Researcher: A tryptophan sits on a target helix at this site, among arginines and small hydrophobic side chains. The target is the 16S rRNA methyltransferase RsmD from Ferrovum, and the binder is a 68-residue minibinder.

Target sequence: MKGEVRIIGGQWRGRRLAFHDRPGLRPTPARGRETLFNWLGQSLVGWHCLDLFAGSGALGFEAASRGAAQVVLVEQDRLACVALRANAQRLGAEGVTVRQVQAHEWLETSGTTYDLIFLDPPFDSEEMSRVWSALSTHLRPGGWIYCESSRGMSESDLWREVRCTKVGQARLQLFQRR

Starting binder: QRPLTLQEHLDLHKLIYDLYTAARARWKRAEASGKASAEDVELLRLEFLDTERNKKESWQEYMEKRAQ

Backbone model:
């Protein structure tokens, strides 16, 4: 494992997440993560969160650190999943569960609903558009979608954009279910 | 990016085996407690199955490397 990212806030502030570095894996920068959690507020106590393209786990572990009751980390890469599980064990992260599965398959086979879903798929992946239409059935009333993309996602009758910013080539957007 | 050495395959398998053991224990404790929701028990079962597959795969990869 060759990459590292640090947790910014919550109970594990300053702790390290080791991850399997590979082509296309780019953890959300610390500035972007700090911005997101400032947008959401300081505490996620009791929230159920889904990190649908977990990668290094930076987003999902941050949510758990800030009090989320349950975080499901979805990742299809075996070595990335090994790293995610090892990090969860090292932190004693009892509310974190790792699923080794494709994002769209998880949504197709699970009825679980969430307060917050993170969408940070690989650059130029068709996965964002593939999963987007399924999100409404997986969000609780008032639930949030955070997404990172190159082009941005549009508002709709279902999704109100609450926050938006750019970091490098990525657009960071926070949507709330209407 | 480079191929793993024989020892690196073995070290990876040992880590995966520890994670498999932990996932099995988490699932079995939740199942036996009677306090976890059916949905939570199923999530832990699915994670256990993921780790079980990883364990079998990493062992096979180690054995294949050793045979070289």
């Amino acid at each position: 494992m060759k990459g590292e990212v640090r947790i910014i806030g919550g109970q594990w502030r300053g702790r390290r997440l080791a991850f399997h570095d590979r082509p296309g894996l780019r953890p959300t920068p610390a500035r972007g993560r700090e911005t997101l959690f400032n947008w959401l507020g300081q505490s996620l106590v009791g929230w159920h969160c889904l990190d649908l393209f977990a990668g290094s786990g930076a987003l999902g572990f941050e949510a758990a650190s800030r009090g989320a009751a349950q975080v499901v980390l979805v990742e299809q890469d075996r070595l990335a999943c090994v790293a995610l599980r090892a990090n969860a064990q090292r932190l004693g992260a009892e509310g974190v569960t790792v699923r080794q599965v494709q994002a769209h398959e998880w949504l197709e086979t699970s009825g679980t609903t969430y307060d917050l879903i993170f969408l940070d798929p690989p650059f130029d992946s068709e996965e964002m558009s593939r999963v987007w239409s399924a999100l409404s059935t997986h969000l609780r009333p008032g639930g949030w979608i955070y997404c990172e993309s190159s082009r941005g996602m549009s508002e709709s009758d279902l999704w109100r954009e609450v926050r938006c910013t750019k970091v490098g080539q990525a657009r960071l957007q926070l949507f709330q279910r209407r | 990016q480079r191929p793993l050495t024989l020892q690196e395959h073995l070290d990876l398998h040992k880590l995966i085996y520890d994670l498999y053991t932990a996932a099995r224990a988490r699932w079995k404790r939740a199942e036996a407690s009677g306090k976890a929701s059916a949905e939570d028990v199923e999530l832990l079962r699915l994670e256990f199955l993921d780790t079980e597959r990883n364990k079998k795969e990493s062992w096979q990869e180690y054995m294949e490397k050793r045979a070289q």

What kind of evidence do we have?

Modeller: All structures and binding effects here are computed predictions, with nothing measured in a laboratory.

Researcher: Take E to Q at position 61, in the binder's second helix, where the glutamate forms a salt bridge with target R78.

Modeller: That variant comes out far behind the starting design in the prediction, and has no reliable pose. Glutamine keeps the size but lacks the charge, so the charge pairing probably matters.

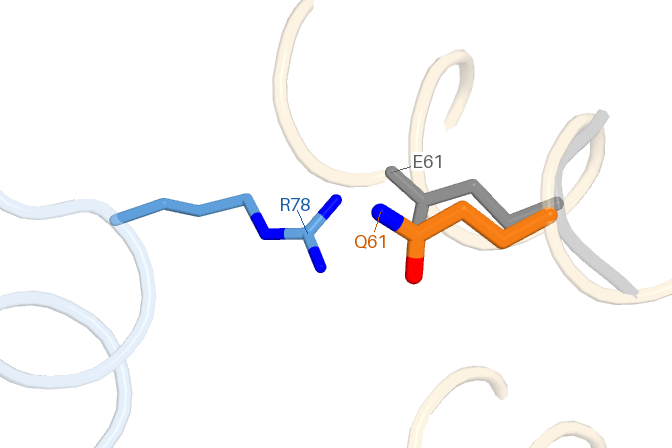
E to Q at position 61 on the earlier pose near R78, with the old side chain gray, the new one orange and target residues blue. Each close-up shows one of several predicted models, with close polar atoms joined by dashes; some don't hold up in repeat predictions, and the text doesn't count them.

Researcher: What about L to Y at position 46? This second-helix leucine rests against target R99 and W106.

Modeller: It scores far below the incumbent, our best design so far. Tyrosine still meets R99 but loses W106, suggesting that its larger, rigid ring fits this spot poorly.

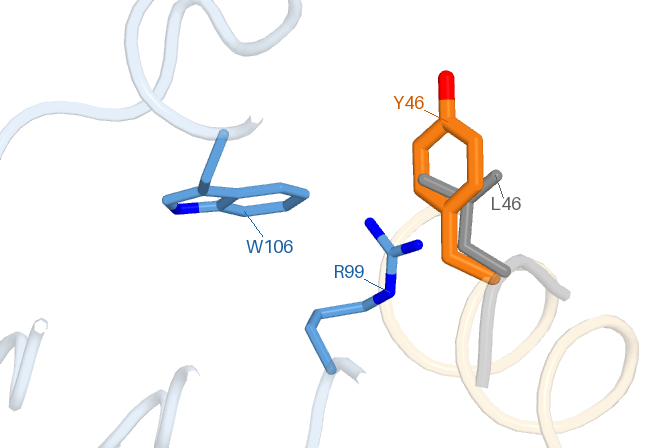
L to Y at position 46, with target R99 and W106.

Researcher: Consider L to A at position 12 with L to V at position 46. L12, in the first helix, touches target L79, while L46 meets R99 and W106.

Modeller: The pair is expected to reduce affinity greatly, and its placement is uncertain. Both replacements shorten hydrophobic side chains and may leave gaps, though I cannot divide the blame.

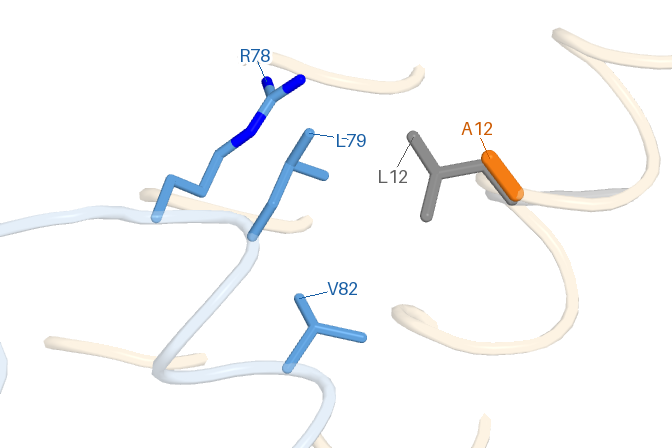
L to A at position 12 on the earlier pose, with target R78, L79 and V82.

Researcher: And L to E at position 12 with T to F at position 51? The leucine contacts target L79, and the second-helix threonine contacts R85.

Modeller: This falls far behind in the prediction. The binder docks differently, with E12 forming a salt bridge to target R6 and touching A30, and F51 against R13. A charge beside L79 or a bulky ring beside R85 could disfavor the original arrangement.

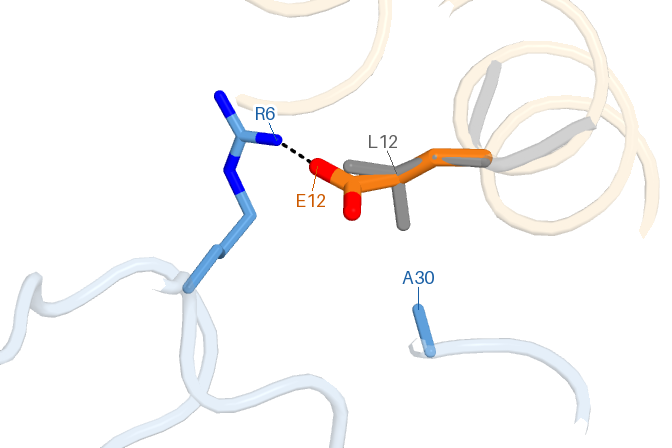
L to E at position 12, with the old binder laid onto the new pose near target R6 and A30.

Researcher: How about R to L at position 26 with L to F at position 44? R26, in the first helix, hydrogen-bonds to the backbone of target E94. L44, in the second, only grazes T97.

Modeller: The variant scores far below the incumbent and yields no dependable pose. Leucine's side chain cannot donate that hydrogen bond, but crowding by phenylalanine is also possible.

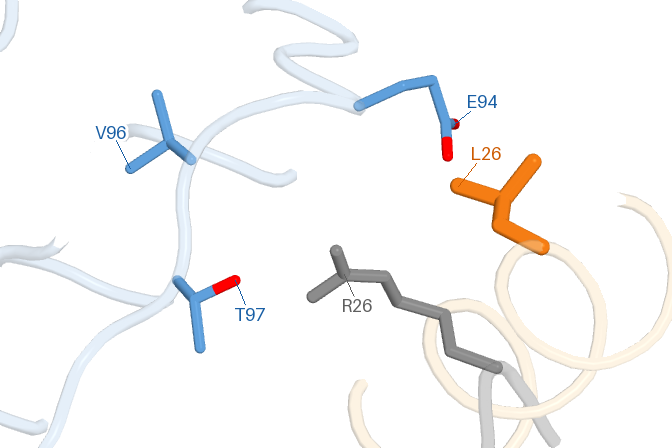
R to L at position 26 on the earlier pose, with target E94, V96 and T97.

Researcher: Suppose we combine K to R at position 28 with T to V at position 51. The first-helix lysine has no stable target contact, and the threonine lies against target R85.

Modeller: They score about level with the incumbent, which stays. R28 makes no lasting contact either, and V51 still meets R85. Valine resembles threonine in shape, so the hydroxyl appears dispensable.

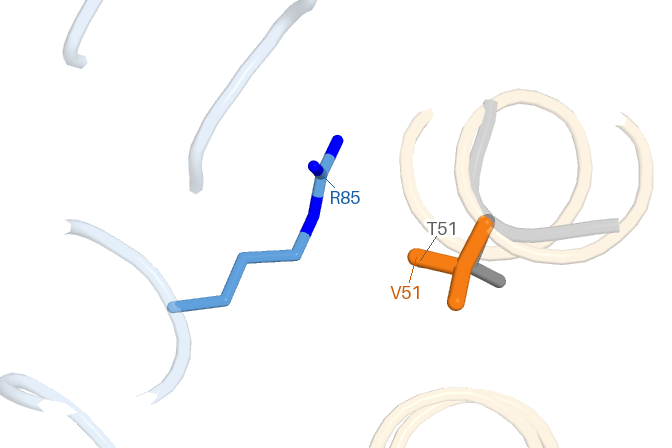
T to V at position 51, with target R85.

Researcher: What does L to V at position 43 do? This second-helix leucine nestles against target V72 and W106.

Modeller: It is expected to reduce affinity sharply, with no trustworthy pose. Valine is also hydrophobic, so its shorter reach or its branching near the backbone is the likely problem.

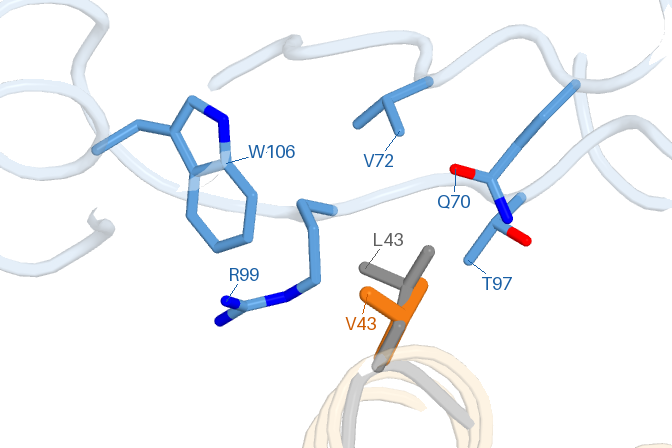
L to V at position 43 on the earlier pose, with target Q70, V72, T97, R99 and W106.

Researcher: Take I to W at position 16 with D to Q at position 50. I16, in the first helix, touches target V82. D50, in the second, forms salt bridges with R85 and R99, lies against Q100 and hydrogen-bonds to its backbone.

Modeller: In the prediction this comes out far behind, without a settled pose. Removing the charge between those arginines looks costly, although tryptophan may also be too large beside V82.

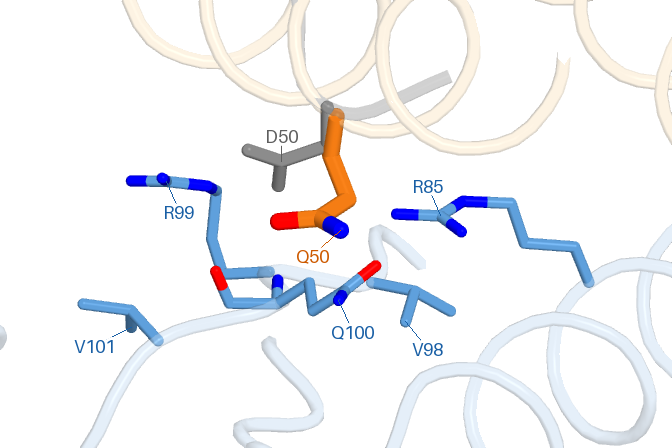
D to Q at position 50 on the earlier pose, with target R85, R99 and Q100 among the residues drawn.

Researcher: And L to N at position 19 with E to K at position 47? L19, in the first helix, contacts target V82 and R85. E47, in the second, lies against R85, T97 and V98, with a salt bridge to R85 and a hydrogen bond to the V98 backbone.

Modeller: That scores below the incumbent. The pose changes, leaving N19 brushing target F19 and D21, and K47 brushing K2 and G3. Lost hydrophobic contact and repulsion from R85 are both plausible causes.

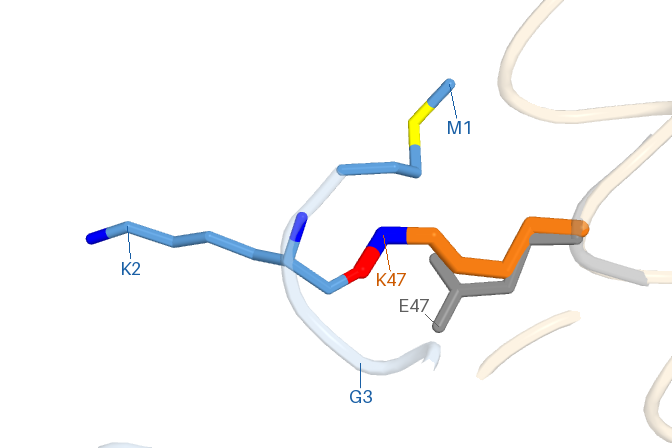
E to K at position 47, with the old binder laid onto the new pose near target M1, K2 and G3.

Researcher: What of L to H at position 43 with E to I at position 47? The leucine meets target V72 and W106, and the glutamate bonds with R85 and the V98 backbone.

Modeller: A large drop in affinity is expected, and the binder cannot be placed with confidence. Histidine brings polarity to a hydrophobic patch while isoleucine removes an acid; either could be responsible.

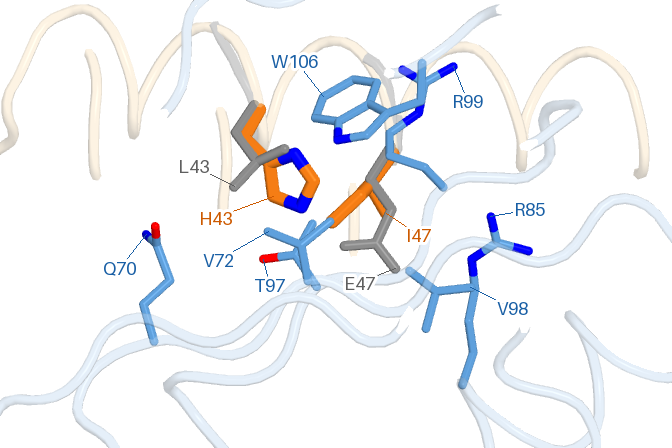
L to H at position 43 and E to I at position 47 on the earlier pose, with target V72, R85, V98 and W106 among the residues drawn.

Researcher: Consider A to V at position 36, in a binder loop, with K to M at position 55, in the second helix. Neither original residue has a steady target contact.

Modeller: This variant comes out ahead in the prediction and becomes the incumbent, so both replacements carry forward. Neither new residue engages the target steadily, so contacts do not explain the gain, and neither can take sole credit.

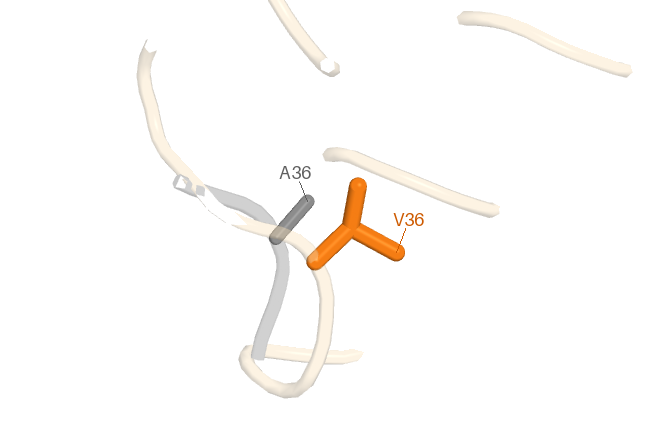
A to V at position 36, with no target residue close enough to draw.

Researcher: How about Q to L at position 1 with E to V at position 47? The terminal glutamine skims target P23, and the glutamate pairs with R85 and touches T97 and V98.

Modeller: It is expected to reduce affinity relative to the new incumbent. In a different pose, L1 lies against target R15 and L91, and V47 against N38. Losing the salt bridge may loosen the original pose, though L1 could also favor the other.

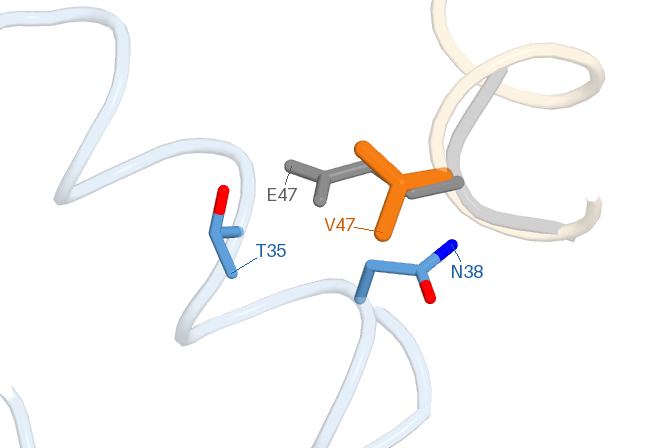
E to V at position 47, with the old binder laid onto the new pose near target T35 and N38.

Researcher: And L to K at position 4? That leucine, in the binder's opening loop, makes no sustained target contact.

Modeller: The variant scores far above the incumbent and takes its place. K4 makes no sustained contact either, so the cause is unclear. Lysine may simply suit an exposed position better.

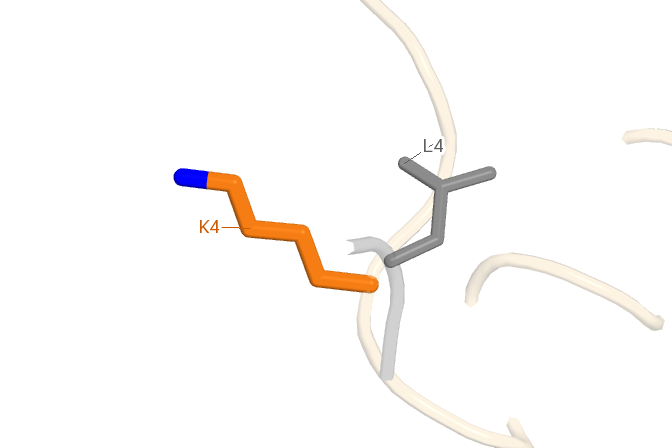
L to K at position 4, with no target residue close enough to draw.

Researcher: Suppose we pair D to L at position 40 with E to D at position 47. In the incumbent, the second-helix D40 only grazes target Q70, while E47 contacts R85, T97 and V98.

Modeller: The prediction puts them about even, so the incumbent stays. L40 rests against Q70. D47 keeps the R85 salt bridge and the V98 contact, including the backbone hydrogen bond, while binder L44 takes up contact with T97. Here the shorter acid seems sufficient.

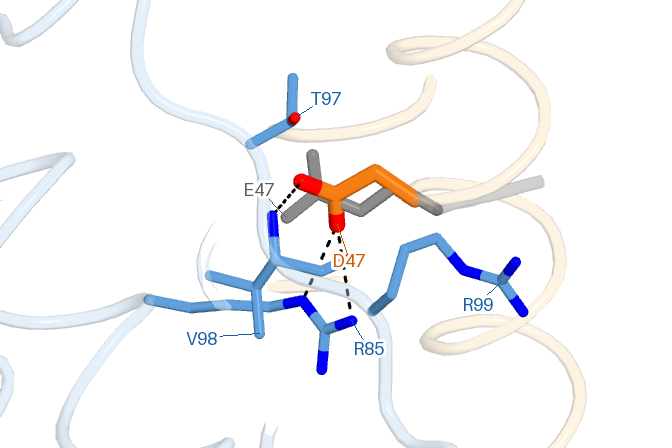
E to D at position 47, with target R85, T97, V98 and R99.

Researcher: What about E to K at position 47 with N to D at position 54? E47 bonds with target R85 and V98. N54, in the second helix, touches R78 and hydrogen-bonds to Q100.

Modeller: This comes out far behind in the prediction. The pose shifts: K47 hydrogen-bonds to the target backbone at E94 and V96, and D54 pairs with R85. Binder R26 loses its bonds to that same backbone, L19 leaves V82 for A86 and Q89, and A22 also meets Q89. Moving the acid along the helix may pull the binder out of register.

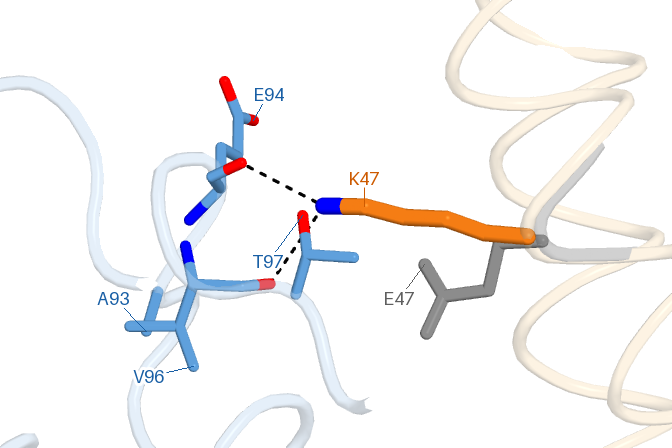
E to K at position 47, with the old binder laid onto the new pose near target A93, E94, V96 and T97.

Researcher: And E to S at position 39? This second-helix glutamate hydrogen-bonds to target T112.

Modeller: Affinity is expected to stay about the same, and the incumbent remains. Serine makes no stable target contact, so that bond probably contributes little.

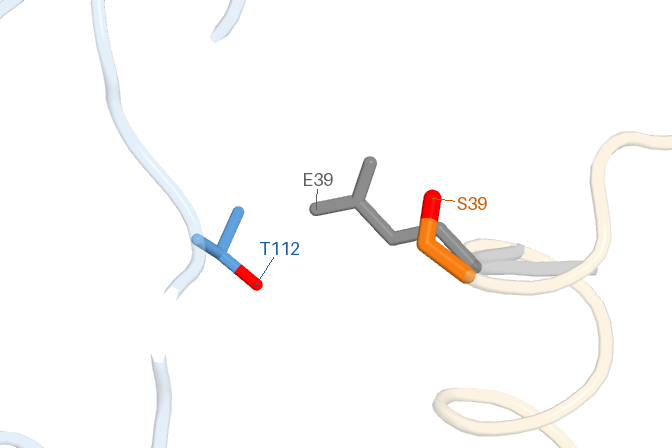
E to S at position 39, with target T112.

Researcher: Which design is best overall?

Modeller: The one carrying L to K at position 4, A to V at position 36 and K to M at position 55. It scores far above the start, with a confidently predicted interface.

Final binder: QRPKTLQEHLDLHKLIYDLYTAARARWKRAEASGKVSAEDVELLRLEFLDTERNMKESWQEYMEKRAQ

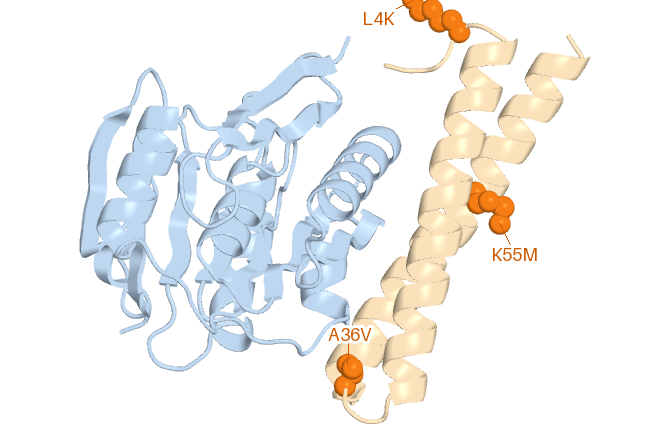
The final complex, with the target pale blue, the binder pale orange and the side chains that differ from the start as orange spheres.

Researcher: What does this target want from a binder?

Modeller: The predictions favor acids facing its arginines: binder E61 at R78, E or D at position 47 by R85 and the V98 backbone, and D50 between R85 and R99. They also favor leucines at positions 43 and 46 against W106. Binder L12, L15, I16 and L19 cover the target's L79 and V82 patch, R26 bonds to its backbone at E94 and V96, and N54 meets R78 and Q100. Of these positions, only 43, 46 and 61 are tested by single replacements.

Positions 39 and 40 look tolerant, and 51 accepts a small branched side chain. The predicted gains come from positions without steady target contact. The predictions favor exploring those, while avoiding neutralizing or reversing the central acids, or resizing the leucines beside W106.